Nanobody design against a sulfurtransferase from Gammaproteobacteria

Target sequence: MLAELARDEDGFLINRNQWSEGVAEAMALEDGLTLTASHWDIIYFMQAYYDEFNHQPNARLFARAIKKKLGAEKGASIYLYKLFPDGPLKYANKYAGLPIPPSCI

Starting nanobody, numbered sequentially: QVQLVESGGGLVQAGDSLRLSCAASGRHYIFLRSGWFRQAPGKERERVASIRFMTDSTDYADSVKGRFTISRDNAKRTLYLQMNTLKPEDTAVYYCAAIRSGGLNYWGQGTQVTVSS

This is the structural model for those sequences.
Amino acid sequence: MLAELARDEDGFLINRNQWSEGVAEAMALEDGLTLTASHWDIIYFMQAYYDEFNHQPNARLFARAIKKKLGAEKGASIYLYKLFPDGPLKYANKYAGLPIPPSCI
Amino acid sequence: QVQLVESGGGLVQAGDSLRLSCAASGRHYIFLRSGWFRQAPGKERERVASIRFMTDSTDYADSVKGRFTISRDNAKRTLYLQMNTLKPEDTAVYYCAAIRSGGLNYWGQGTQVTVSS
């Protein structure tokens, strides 16, 4: 599945049209992560944000926007890092099939 | 999987109010847009109201403006349509619908609303 997809050196999809839930799960598994319903809340949130505003938030705005739309618990740092230990903004965007955020380069 | 289930339809008299609910279940409840559509017998399905997830921006068909209000409760994963001052021409099957990023569309099974004079 992943071998046939164009990906950058950090494993991000180059062509968003190739994204699927299965691709997201395979990318996460490659990184040692199994996506739960809680992960998908954040992944789909990031897709909705990007499609509405056509850019990504920085980490501070990311957490604030999640708090506003999904509730304070889900926007808390401890909650987000438990889901994405290596960086919630970076990896939510990776598994959402979105570009690497500028603040994560 | 996402499942959308409508409720709150029924038979009412002209001038009455009804509140439709659409419950979303499953892990993929966050949508780019959500809305209500309706289909009267022998007619094409038409948009009634929509709401954008991120901005809460709403849009309404001209025939329902000022009478219907769409809203969403994210904690309950529920979309609502408050229908006031109902008219016989509002008689239809009402469908909850949602669009996720990537263009995937989800539809409920529909709930009948019948408005008698």

All structures and binding effects described here are computed predictions, not measurements.

1. The binder changes are Met54 to Ile and Thr55 to Ser in CDR2, and Ser101 to Asp in CDR3. Against the starting design, this candidate wins on predicted affinity. Like methionine, Ile54 lies against the largely hydrophobic patch of target Phe45, Ala48, Tyr49 and Phe53, while its backbone and Ser55 add hydrogen bonds to target Glu52. Position 101 trades a hydrogen bond to target Asp51 for contact with Trp19 and Gln47, and binder Arg33 now pairs with that aspartate. All three changes enter the working design.

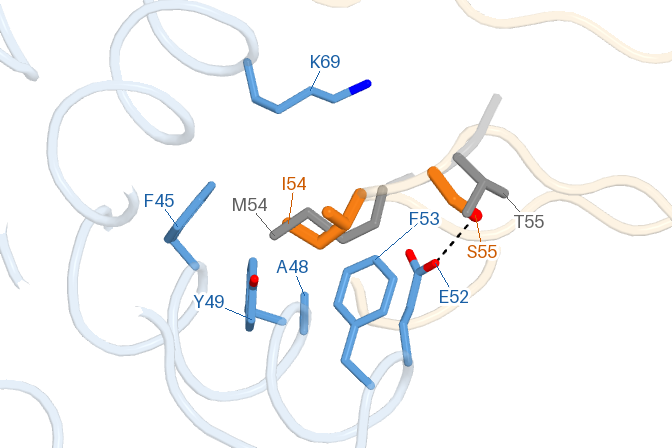
Met54 to Ile and Thr55 to Ser, with old side chains gray, new ones orange, and target residues including Phe45, Tyr49 and Glu52 blue. Here and below, any dashes link polar atoms that lie close in one sampled model; some don't hold up in repeat predictions, and the text doesn't count them.

2. Modeling suggests that with Tyr29 to Leu and Phe31 to Ile in CDR1, plus Gly102 to Asn in CDR3, the binder loses affinity. Ile31 reaches target Tyr44 and Phe45, but Leu29 and Asn102 find no lasting partner. Binder Ile30, Leu32 and Phe53 each lose some packing, which may outweigh that gain. The working design stands.

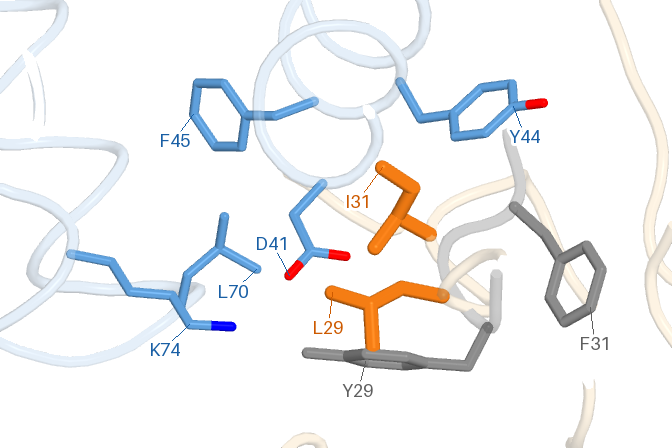
Phe31 to Ile and Tyr29 to Leu, with target Asp41, Tyr44 and Phe45.

3. Per the model, Ile30 to Val with Asp56 to Asn probably impairs recognition of the target. The shorter valine loses touch with target Asp41, Tyr44 and Leu70, and neutral Asn56 offers target Lys69 a hydrogen bond in place of a salt bridge. Either could be responsible, and neither is kept.

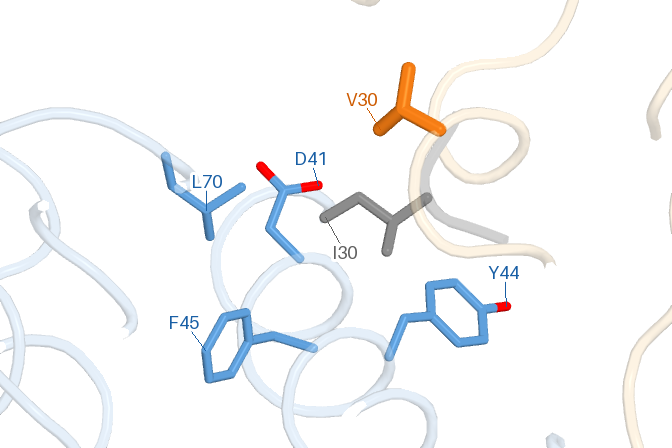
Ile30 to Val, with target Asp41, Tyr44 and Leu70.

4. The candidate carrying Phe53 to Lys and Ile54 to Gln is predicted to engage the target far less strongly than the working design. The original pair covers target Phe45, Ala48, Tyr49 and Leu70, a surface that polar side chains would plausibly suit poorly. The model cannot place this candidate reliably, so its contacts are unknown.

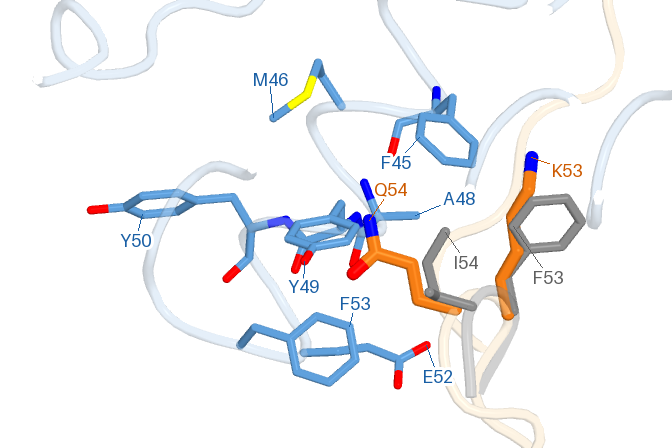
Ile54 to Gln and Phe53 to Lys, laid onto the working design's pose, with target Phe45, Ala48 and Tyr49.

5. Per the model, combining Tyr29 to Phe, Arg100 to Thr and Asp101 to Asn probably leaves affinity about the same. Thr100 gives up arginine's salt bridge to target Glu21 and its contacts with Tyr44. The binder shifts, however, and its Arg27 pairs with target Asp41, perhaps compensating. The changes are not adopted.

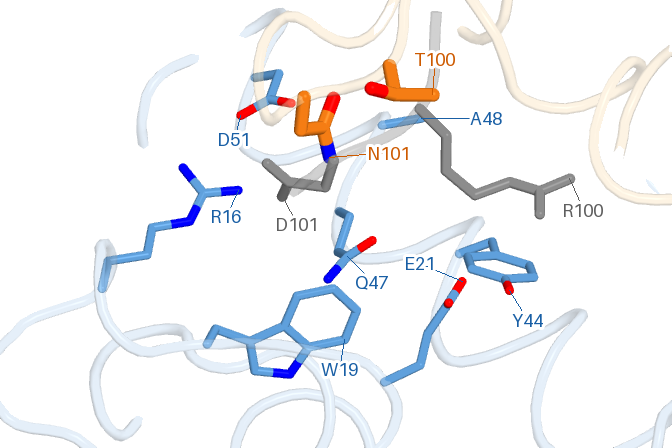
Asp101 to Asn and Arg100 to Thr, with target Trp19, Glu21 and Tyr44.

6. Against the working design, Arg33 to Ser with Arg100 to Lys loses on predicted affinity. Ser33 forfeits the salt bridge to target Asp51, while Lys100 holds target Glu21 but releases Tyr44. Since candidate 5 tolerates losing Arg100, position 33 is the likelier cause.

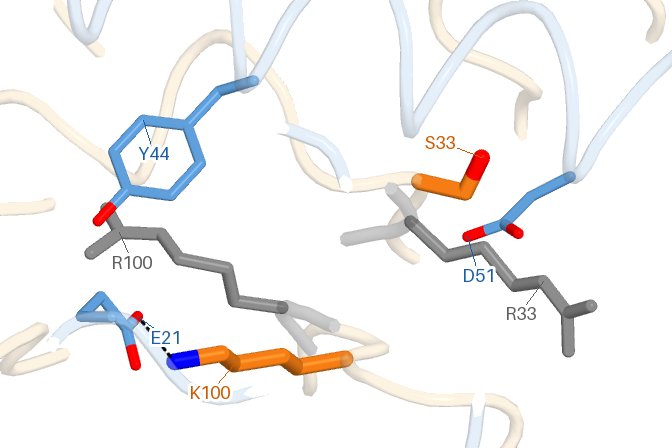
Arg100 to Lys and Arg33 to Ser, with target Glu21, Tyr44 and Asp51.

7. Modeling suggests that upon Arg27 to Asp, Tyr29 to Asn and Arg33 to His, affinity falls sharply. Positions 27 and 29 only graze the target beforehand, but His33 loses the bridge to target Asp51, and binder Ile30 comes unpacked. Removing two arginines and adding a carboxylate probably suits this acidic surface badly.

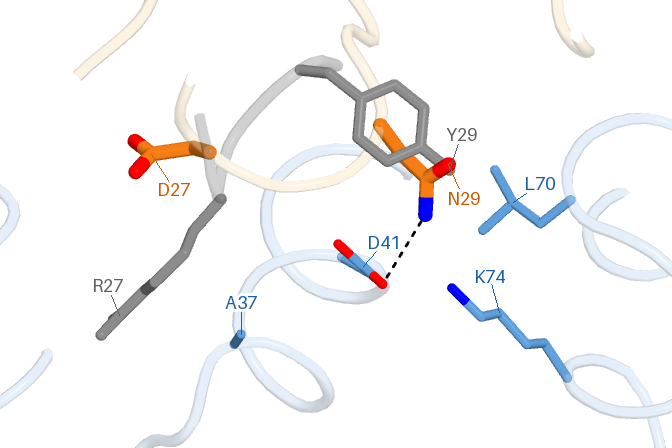
Tyr29 to Asn and Arg27 to Asp, with target Ala37 and Asp41.

8. Per the model, Leu32 to Arg with Arg33 to Lys probably weakens recognition. Arg32 forms a salt bridge to target Asp51 but lacks leucine's contact with Gln47. Meanwhile, binder positions 33 and 52 lose their bridges to that aspartate, so the new charge seems merely to replace existing pairings.

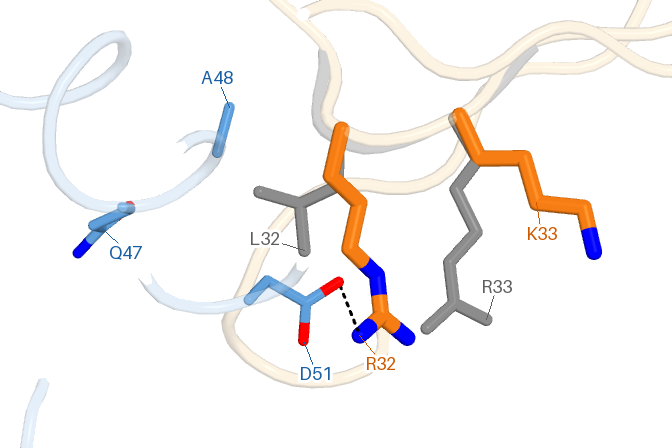
Leu32 to Arg and Arg33 to Lys, with target Gln47, Ala48 and Asp51.

9. With His28 to Asn and Gly102 to Asn, the binder is predicted to engage the target more strongly than the working design. Asn28 leaves target Trp40, stays against Tyr44, and hydrogen-bonds to Asp41 and the Ala37 backbone. Asn102 rests on target Trp19, which glycine only brushes, and bonds to its backbone. Amides both donate and accept hydrogen bonds, which may explain the fit. Both changes are carried forward.

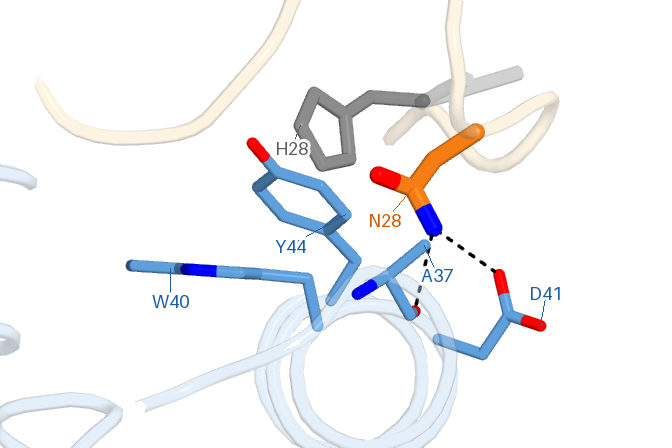
His28 to Asn, with target Ala37, Trp40, Asp41 and Tyr44.

10. Per the model, Arg52 to Met, Phe53 to Glu and Ser57 to Thr together probably lower affinity greatly. Met52 cannot keep the salt bridge to target Asp51. Glu53 gains one to target Lys69 but loses the ring's packing against Lys69 and Leu70, and the pose moves. Position 57 is peripheral, so the other two changes seem likelier causes.

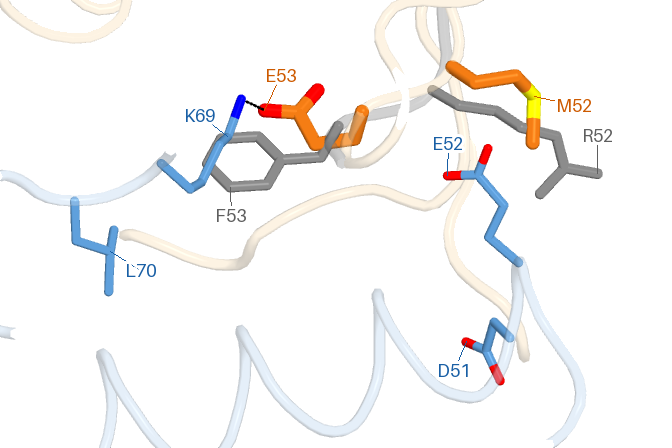
Phe53 to Glu and Arg52 to Met, with target Asp51, Lys69 and Leu70.

11. Against the working design, the candidate with Leu32 to Phe, Phe53 to Tyr and Leu104 to Phe loses on computed affinity. Phe32 abandons leucine's contacts with target Gln47, Ala48 and Asp51, Tyr53 exchanges target Leu70 for Phe45, and Phe104 finds no partner. The added bulk may drive the accompanying shift, which breaks binder Asn28's hydrogen bonds.

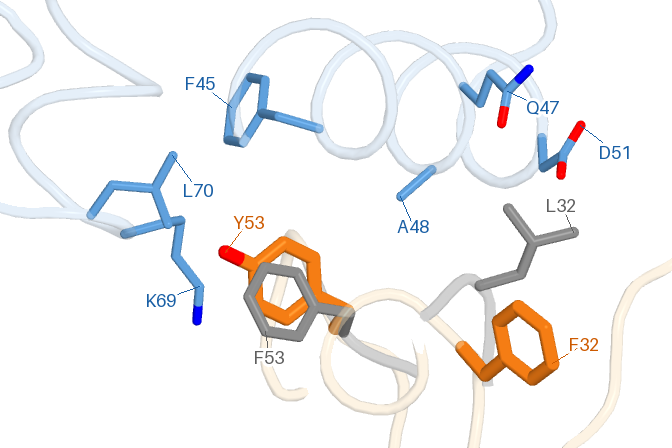
Phe53 to Tyr and Leu32 to Phe, with target Phe45, Gln47 and Leu70.

12. Modeling suggests that with Arg27 to Lys, Ile30 to Leu and Arg52 to Ser, the binder loses much affinity. In a shifted pose, position 27 moves from target Ala37 to Tyr44, and Ser52 hydrogen-bonds to target Glu52 without bridging to Asp51. Leu30, like valine earlier, loses isoleucine's packing, hinting that side-chain shape matters there.

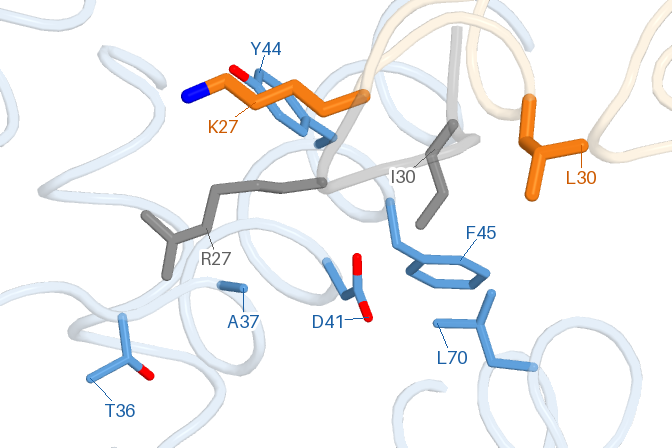
Ile30 to Leu and Arg27 to Lys, with target Ala37, Tyr44 and Leu70.

13. Per the model, Ile54 to Met with Asn102 to Lys probably impairs recognition severely. Met54 still covers most of the hydrophobic patch, though not target Ala48, while Lys102 lets go of target Trp19. The pose shifts and binder Asn28 loses its hydrogen bonds, so the cost may be spread across several loops.

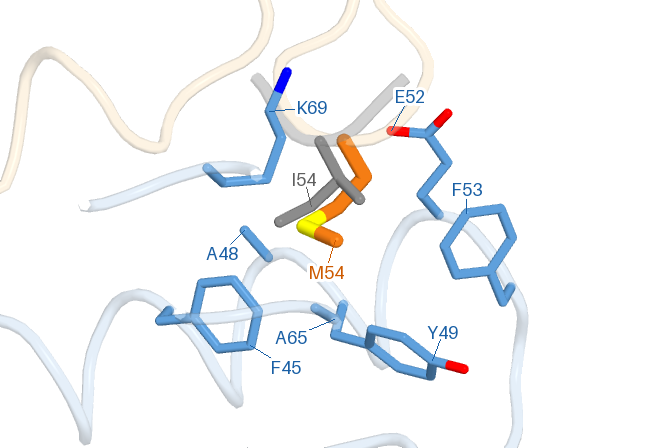
Ile54 to Met, with target Phe45, Ala48 and Tyr49.

14. The candidate with Tyr29 to Leu and Phe31 to Ile is predicted to engage the target more strongly than the working design. Two nearly idle positions join the interface as the binder resettles: Leu29 meets target Tyr44, and Ile31 nestles among target Asp41, Tyr44, Phe45 and Leu70. Binder Asn28 loses its hydrogen bonds, but Arg27 gains salt bridges to target Glu21 and Glu25. Both changes are kept. This sequence differs from candidate 2 only in having Asn28 rather than His, showing how one neighbor can reverse an outcome.

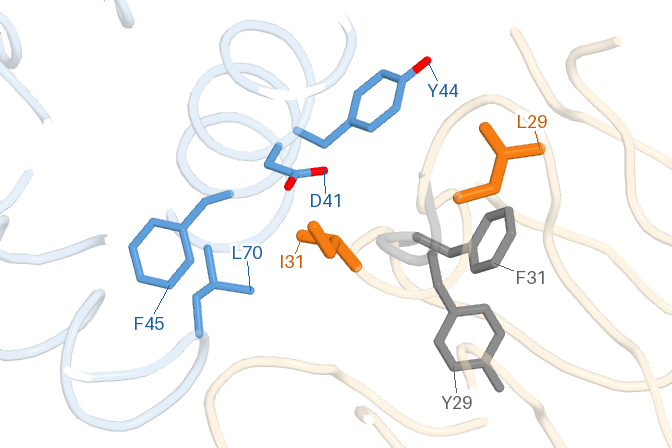
Phe31 to Ile and Tyr29 to Leu, with target Asp41, Tyr44, Phe45 and Leu70.

15. Per the model, Asn28 to His, Ile31 to Phe and Asn102 to Leu together probably lower affinity steeply. His28 settles against target Trp40 and Tyr44, and Leu102 against target Trp19, where the asparagines make only glancing contact. However, Phe31 leaves isoleucine's site and binder Arg27 loses target Glu25, Trp40 and Tyr44, apparently the greater cost.

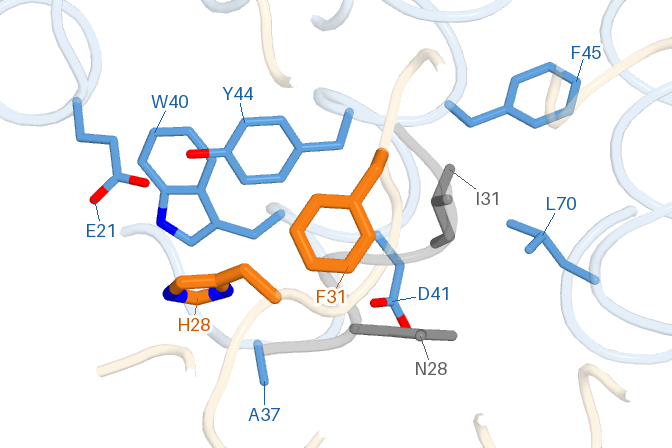
Ile31 to Phe and Asn28 to His, with target Trp40, Tyr44 and Phe45.

16. Against the working design, Arg27 to Leu with Ile31 to Leu loses heavily on predicted affinity. Leu27 preserves packing against target Trp40 and Tyr44 but cannot pair with Glu21 or Glu25, and Leu31 misses target Phe45 and Leu70. Both charge and shape may contribute.

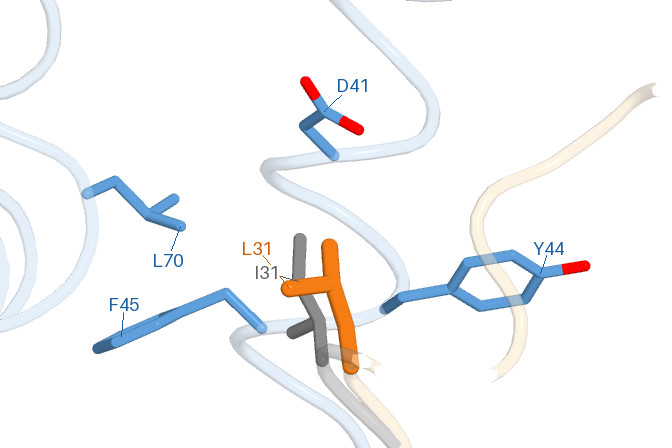
Ile31 to Leu, with target Asp41, Tyr44, Phe45 and Leu70.

17. Modeling suggests that upon Gly26 to Ile and Phe53 to Ile, the binder suffers a large loss of affinity. Ile26 gains no contact where glycine skims target Ala37. Ile53 makes backbone hydrogen bonds but lacks the ring's packing against target Phe45, Lys69 and Leu70. Binder Arg27 also loses its salt bridges, possibly because it needs a flexible glycine beside it.

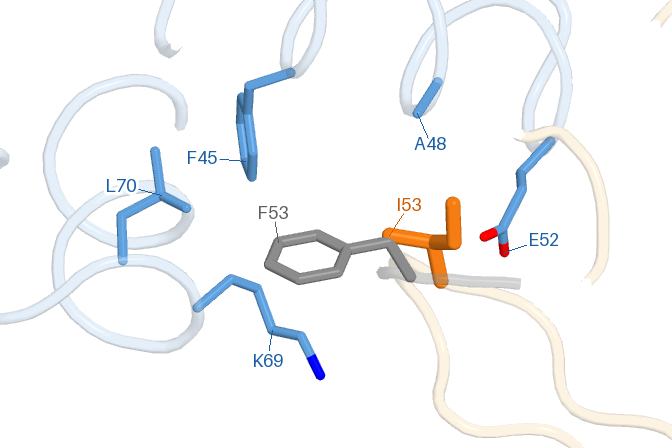
Phe53 to Ile, with target Phe45, Lys69 and Leu70.

The best design combines the changes of candidates 1, 9 and 14. Its interface is modeled with confidence, and it is predicted to bind far better than the start.

Final sequence: QVQLVESGGGLVQAGDSLRLSCAASGRNLIILRSGWFRQAPGKERERVASIRFISDSTDYADSVKGRFTISRDNAKRTLYLQMNTLKPEDTAVYYCAAIRDNGLNYWGQGTQVTVSS

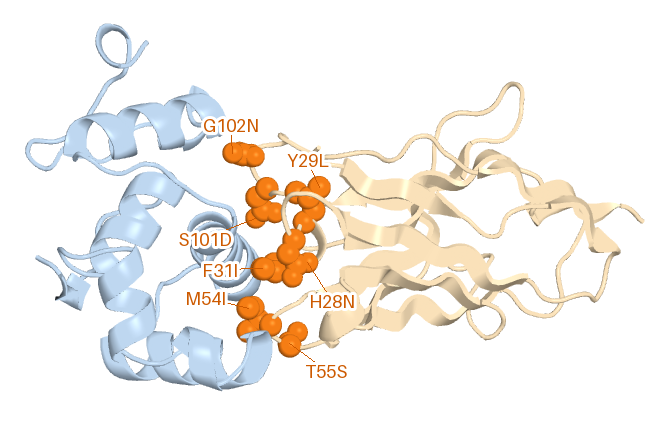
The final complex, with the target pale blue, the binder pale orange, and side chains that differ from the start as orange spheres.

The predictions favor a binder that covers the hydrophobic surface around target Tyr44, Phe45, Tyr49 and Leu70, using aliphatic Leu29, Ile31 and Ile54 and aromatic Phe53. The first two help with Asn at binder position 28, but not in the candidate with His there. Around this core, the model prefers complementary polar groups: binder Arg27 for target Glu21 and Glu25, binder Ser55 for target Glu52, and binder Asp56 for target Lys69. Binder Arg100 also pairs with target Glu21 but appears more dispensable.

Because the changes come in groups, these individual preferences are inferences. With that caution, the predictions argue against charged or polar side chains at binder positions 53 and 54, against removing the CDR1 arginines, and against treating Ile, Leu, Val and Phe as interchangeable.